# Reading a nanobody interface on a DUF5348 protein

The surface this nanobody covered was a stretch of beta strands and neighbouring loops on a DUF5348 domain-containing protein from Bacillaceae. Leucine, valine and proline side chains lay along the strands beside a histidine, while the loops carried a tyrosine and acidic residues.

Target sequence: MKHEWFPMSYHKEYGCWLLVKDDCGYPMHCGESFLLCIDGDRGVPCRLELGRQWYVVVGSEGVKLNLRTNEIYNIAI

Starting nanobody: QLQLVESGGGLVQAGGSMRLSCAASRNSGIVRMGWHRQAPGKQRELVAKIVLQRITYADSVKGRFTISRDNTKNTVYLQMNSLKVEDTAVYYCAARYIGSKPLYWGQGTQVTVSS

Predicted structure:
Amino acid sequence: MKHEWFPMSYHKEYGCWLLVKDDCGYPMHCGESFLLCIDGDRGVPCRLELGRQWYVVVGSEGVKLNLRTNEIYNIAI
Amino acid sequence: QLQLVESGGGLVQAGGSMRLSCAASRNSGIVRMGWHRQAPGKQRELVAKIVLQRITYADSVKGRFTISRDNTKNTVYLQMNSLKVEDTAVYYCAARYIGSKPLYWGQGTQVTVSS
């Protein structure tokens, strides 16, 4: 299956991650689930969370992966 | 409410330079800022935009115009070099808030390039 990937970028002044689609920015909230692109058209299911820093919880085993706010990620929703 | 105030327009000779500024009344929640222009009898066209960290230029201005943003202020700039008569237009600042689709527009500033 072919996914449509969108950038997820951090907005420092607003303090949240944005899904960027058609030059519009949509806020991402804690608890939201999505596919995080790992290679080409492949993604891993994860959930966005905020502790001391932003992270995603990956898979059913709940592996935490910290996000870097200066990095742009590709996601599918 | 978001208000956009352009400044810096005027008359300039071909080959010259001009810098436009656009100040937004609110900084919080802006995802896109940019410049458009409309020459007499023509449709408004994109000149340059910044979407978060990504900059895009129209082909007609690449290498001559530079858009930049002051991260500590709610101001975007357009540095216009090697101006041509074809650059004569009303230049509009445009911005988009987070979660919103429509662009918010300034009142525009006239740029006139004489030969």
């Amino acid at each position: 299956m072919k996914h449509e990937w969108f950038p997820m970028s951090y907005h420092k002044e607003y303090g949240c991650w944005l899904l960027v689609k058609d030059d519009c920015g949509y806020p991402m909230h804690c608890g939201e689930s999505f596919l995080l692109c790992i290679d080409g058209d492949r993604g891993v299911p994860c959930r966005l969370e905020l502790g001391r820093q932003w992270y995603v919880v990956v898979g059913s085993e709940g592996v935490k992966l910290n996000l870097r706010t200066n990095e742009i990620y590709n996601i599918a929703i | 409410q978001l208000q956009l105030v352009e400044s810096g327009g005027g008359l300039v000779q071909a080959g010259g330079s001009m810098r436009l500024s656009c100040a937004a009344s609110r900084n919080s929640g802006i995802v896109r800022m940019g410049w458009h222009r409309q020459a007499p009898g023509k449709q408004r066209e994109l000149v340059a935009k910044i979407v978060l960290q990504r900059i895009t230029y129209a082909d007609s201005v690449k290498g001559r115009f530079t858009i930049s943003r002051d991260n500590t202020k709610n101001t975007v700039y357009l540095q216009m070099n090697s101006l041509k008569v074809e650059d004569t237009a009303v230049y509009y600042c445009a911005a988009r808030y987070i979660g919103s689709k429509p662009l918010y527009w300034g009142q525009g500033t006239q740029v006139t390039v004489s030969s």

The structures and outcomes described here were all computed, and none was measured. Each mutant was made from the running best and compared with it. Residues are numbered sequentially along each chain, not by an antibody scheme.

## The patch around target L18 and the loop at D23

For binding to the target, I98E was predicted to be strongly detrimental. In the nanobody's third binding loop, CDR3, I98 had nestled among target H11, Y14, L18 and P27. With glutamate there, the nanobody could not be placed reliably, probably because burying a charge in this largely nonpolar patch was costly. The starting design remained the running best.

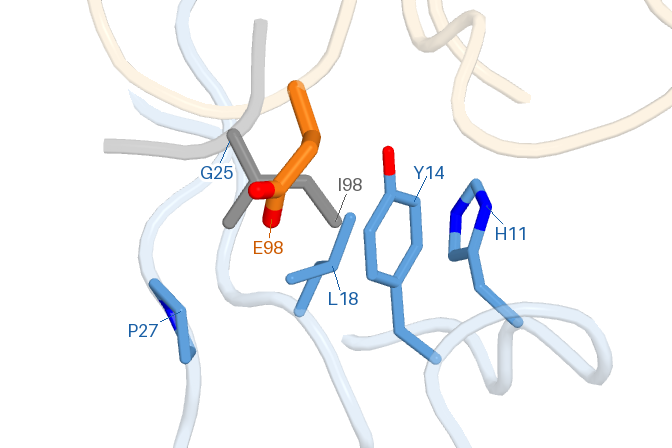
I98E beside target H11, Y14, L18, G25 and P27, with the old side chain in gray, the new one in orange and target residues in blue. Here and below, any dashes link polar atoms that lie close in one sampled model; the discussion ignores those that don't recur across predictions.

What R32Y did, basically, was boost predicted binding. The CDR1 arginine had only grazed target D23, despite their opposite charges, whereas tyrosine rested against it. The broad ring may have covered this loop better than a flexible chain could. This mutant became the running best.

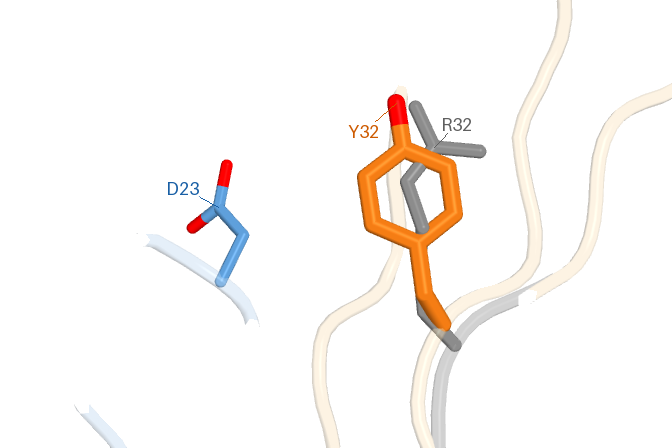
R32Y next to target D23.

## CDR1 and CDR2 across the strands

For R54L, the model expected binding to hold. Arginine at this CDR2 position had no stable partner, while leucine reached target P7 and I72, and binder L52 picked up target S9 and H11. The added contacts brought no clear benefit, and the change was not kept.

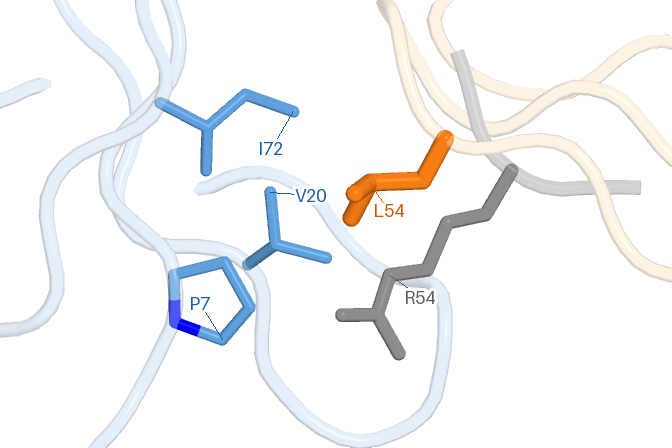
R54L with target P7, V20 and I72.

V31A came out as unfavorable for predicted binding. Valine in CDR1 had sat against target G25, which the shorter alanine hardly reached. Elsewhere, binder L52 gained target S9, binder R54 met target P7, and binder Q53 formed a hydrogen bond to the backbone of target Y10. These apparently did not make up for the looser fit, so valine stayed.

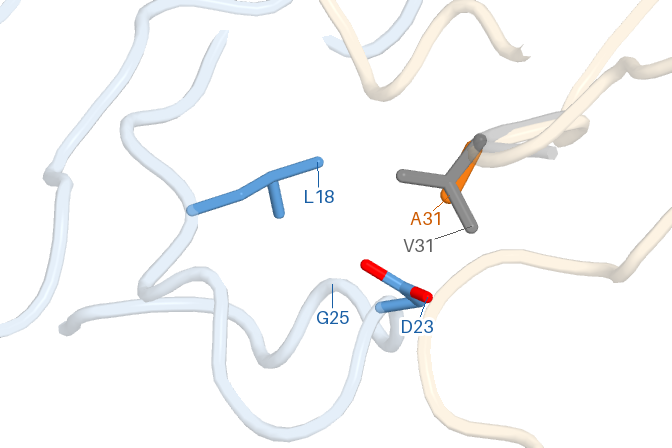
V31A with target L18, D23 and G25.

It seemed from the prediction that the N27S/G29K/I98L mutant would bind less strongly than the running best. In CDR1, serine gave up a faint contact with target E13, and lysine settled against target Y14. In CDR3, leucine kept target L18 and P27 and added G25, but lost H11 and Y14.

Other binder residues shifted too: V31 traded target G25 for Y14, L52 gained target H11, and Q53 left target I72. A poorer fit at binder position 98 was plausible, but no single change could be blamed. All three were dropped.

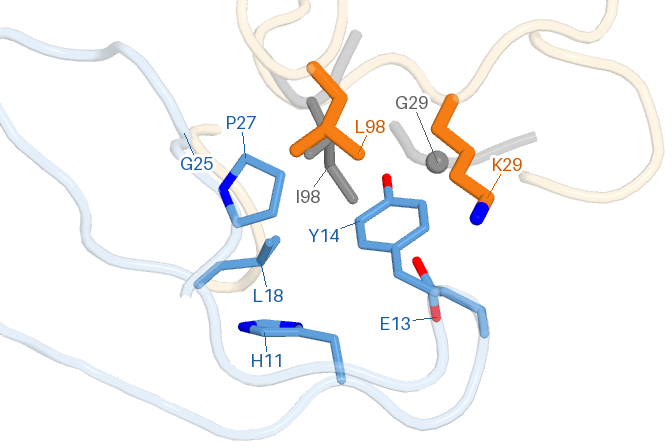
I98L and G29K with target H11, E13, Y14, L18, G25 and P27.

For binding to the target, G29A/L52V/R54L was predicted to be highly beneficial. Alanine leaned on target Y14, which glycine had only brushed. Valine lay against target S9, H11 and L18, where the earlier leucine had touched L18 and V20. The new binder L54 covered target P7, V20 and I72. Binder V31 also gained target L18, and binder Q53 made hydrogen bonds to the backbone of target Y10 and T69.

R54L alone had been neutral, so the gain presumably needed at least one of the other changes, perhaps by letting the loops sit more snugly on the strands. All three were carried forward in the new running best.

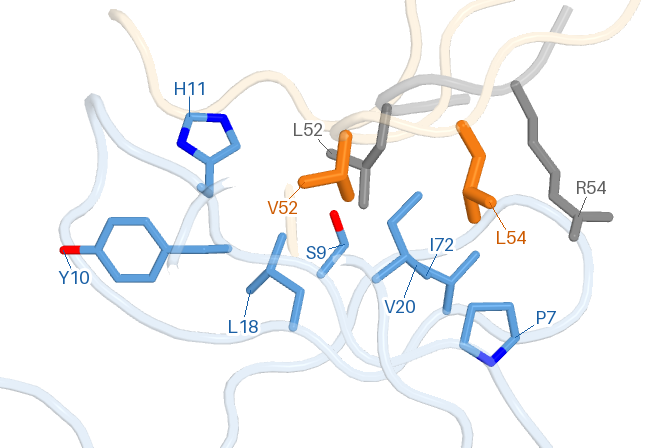
L52V and R54L with target P7, S9, Y10, H11, L18, V20 and I72.

What V51N did was sharply reduce predicted binding. This CDR2 valine had spanned target V20 and D23. Asparagine kept touching target D23 and made a hydrogen bond to its backbone, but lost V20. The new bond probably could not repay both the lost nonpolar contact and the cost of stripping water from an amide. Valine was retained.

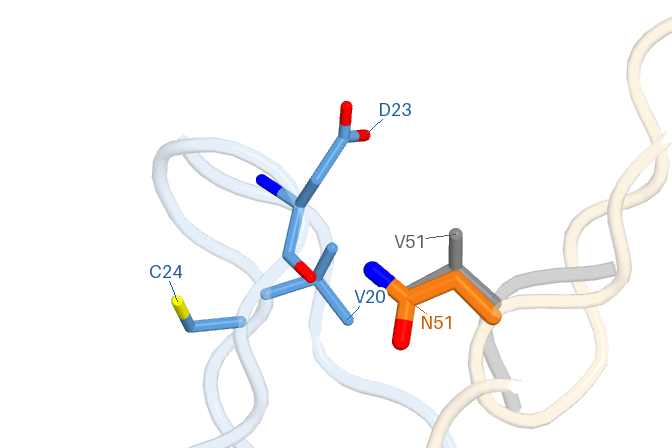
V51N beside target V20, D23 and C24.

For V31A, now made on the updated running best, the model expected binding to rise. Valine had been pressing on target L18, while alanine only skimmed L18 and G25. The backbone of binder Q53 gained a hydrogen bond to target S9, and binder L54 lost target V20.

The same change had been unfavorable earlier, when valine rested on target G25. With its neighbours altered, a smaller residue may have given CDR2 room to settle. This mutant became the running best.

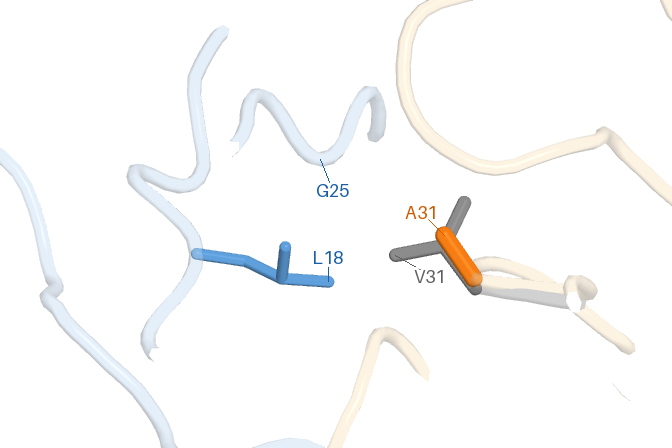
V31A with target L18 and G25.

## CDR3 and CDR2 around target H11

Y97R had a neutral predicted effect on binding. Although it sat next to binder I98, this CDR3 position made no lasting contact with the target as either tyrosine or arginine, which likely explained its tolerance. The running best was unchanged.

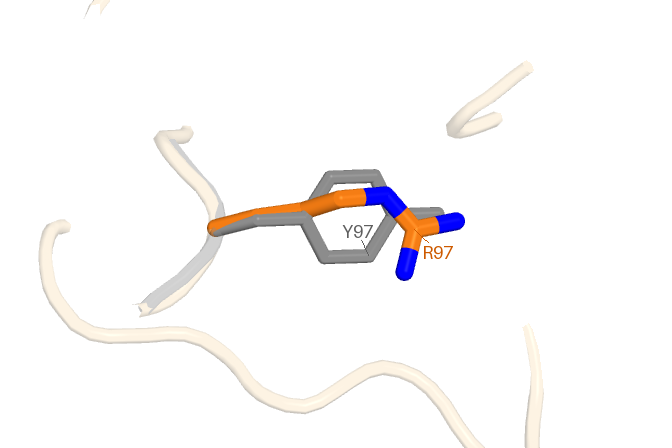
Y97R, with no target residue near enough to be drawn.

The V52Y mutant appeared, in the model, to bind far less strongly than the running best. Valine had fitted against target S9, H11 and L18. Tyrosine instead lay along target Y10 and H11, with hydrogen bonds to E13 and the backbone of K12. Binder L54 regained target V20, but binder Q53 lost its backbone hydrogen bond to target S9. The ring was probably too large for the valine's niche, whatever new bonds it offered, and it was not kept.

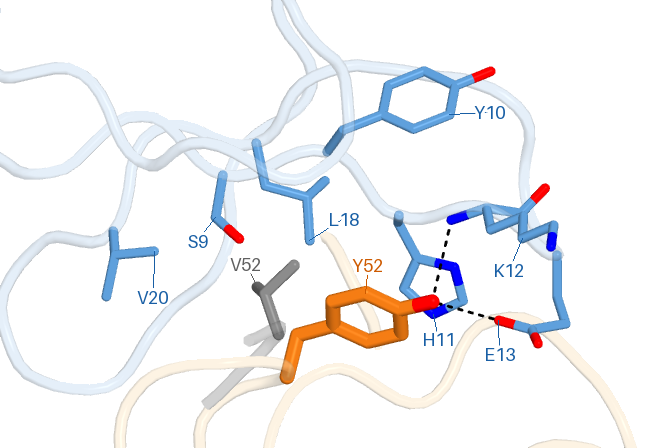
V52Y with target S9, Y10, H11, K12, E13, L18 and V20.

## CDR3 against target D23 and C24

For binding to the target, R96K was computed to be neutral. Lysine reproduced the arginine's hydrogen bond to the backbone of target D23 and its contact with C24. Either long, positively charged donor seemed to serve, and arginine stayed.

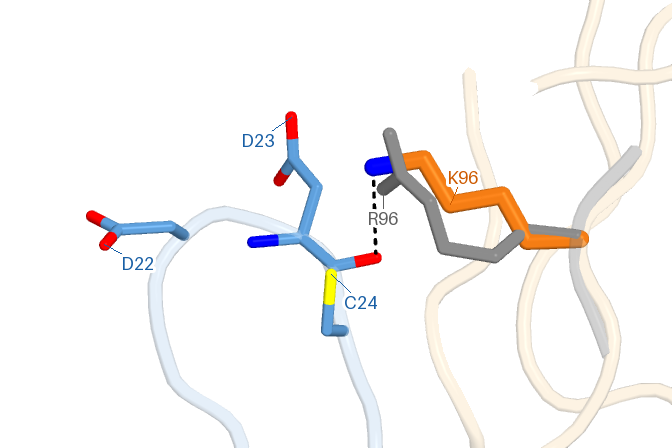
R96K beside target D22, D23 and C24.

What I30Y/R96W/I98M did was cut predicted binding severely. Beforehand, the backbone of binder I30 had bonded to target H11, binder R96 had held target D23 and C24, and binder I98 had filled the patch around target L18. The mutant had no dependable modelled placement, so its contacts could not be read. The larger rings may have crowded the interface, but the three effects could not be separated. None was carried forward.

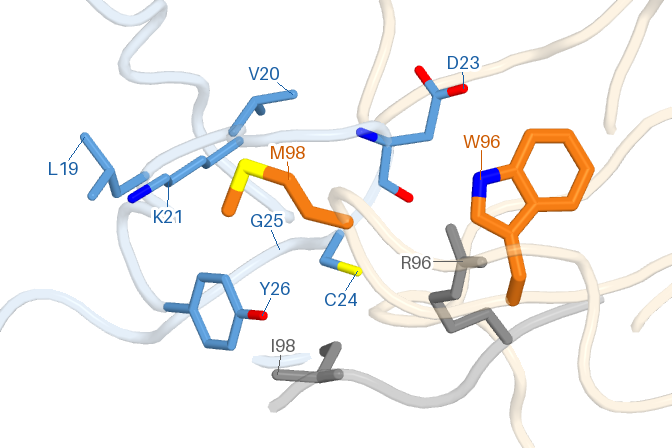
I98M and R96W, with the mutant laid onto the earlier design's pose, near target V20, D23, C24, G25 and Y26.

For R96Y, the model expected binding to fall steeply. Tyrosine still touched target D23 and C24, but the hydrogen bond to the backbone was gone, and binder A29 came away from target Y14. Together with the lysine result, this suggested that the site favored a flexible, positive donor beside the acidic loop. Arginine was retained.

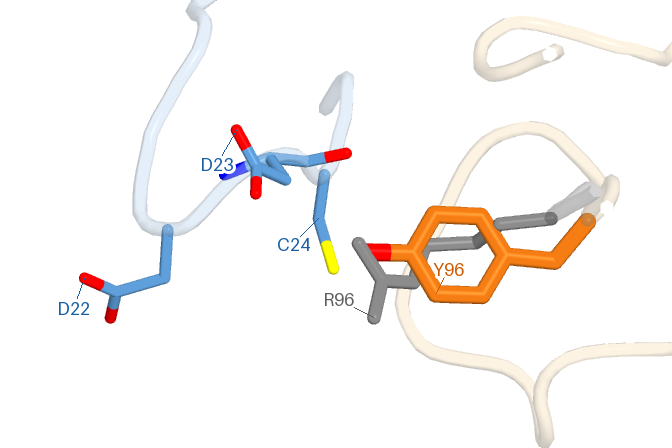
R96Y beside target D22, D23 and C24.

## The edges near target I72 and C24

L54I registered as neutral for predicted binding. Isoleucine preserved the CDR2 contacts with target P7 and I72 and added V20. This nonpolar spot seemed to accept either branching pattern, and leucine stayed.

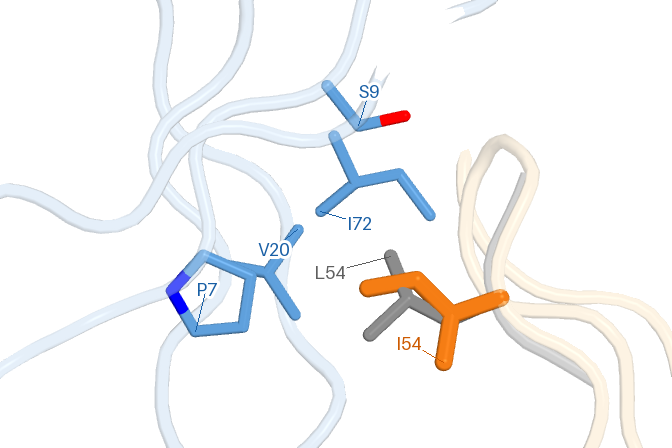
L54I with target P7, S9, V20 and I72.

By prediction, the K101R mutant seemed to bind about as strongly as the running best. Both side chains lay against target C24 from CDR3, with the same charge and similar reach. The change was not kept.

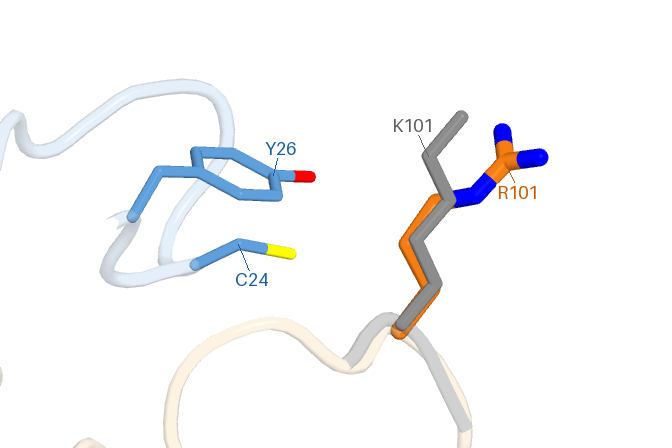
K101R with target C24 and Y26.

For binding to the target, S100F was predicted to be neutral. Serine in CDR3 had only glancing contact with target C24, and so did the much larger phenylalanine. The extra nonpolar surface apparently found little to cover, and serine remained.

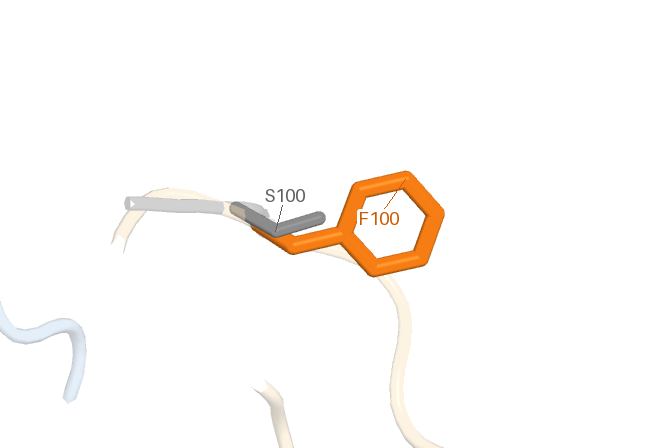
S100F, with no target residue close enough to be drawn.

## The whole interface

The best design overall was G29A/V31A/R32Y/L52V/R54L. Its interface was modelled with confidence, and it was predicted to bind far better than the start.

Final nanobody: QLQLVESGGGLVQAGGSMRLSCAASRNSAIAYMGWHRQAPGKQRELVAKIVVQLITYADSVKGRFTISRDNTKNTVYLQMNSLKVEDTAVYYCAARYIGSKPLYWGQGTQVTVSS

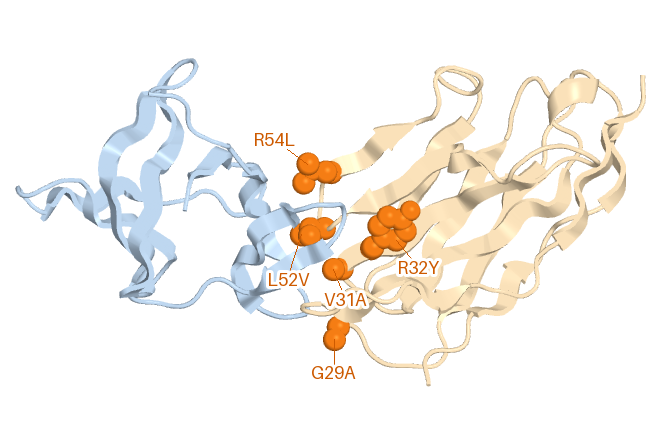
The final complex, with the target in pale blue, the binder in pale orange and the side chains that differ from the start as orange spheres.

The predictions favored compact nonpolar side chains over the target's strands: binder I98 among target H11, Y14, L18 and P27, binder V51 on target V20 and D23, and binder V52 on target S9, H11 and L18. Leucine and isoleucine served equally at binder position 54. Binder A29 and V52 arrived together with L54, so their separate contributions remained uncertain, and A31 helped only once that set was present.

Around target D23, the favored binder had tyrosine at position 32 and arginine or lysine at 96 to bond with the backbone. It also kept a salt bridge from binder K49 to target D23, and hydrogen bonds from binder I30, Q53 and G99, though none of these four positions was tested alone. Binder positions 97, 100 and 101 tolerated the changes tried.

The predictions argued against an acidic residue at binder position 98, a polar amide at 51, and a bulky aromatic ring at 52 or 96. On this surface, they favored side chains that fitted their niche over ones that merely added a hydrogen bond.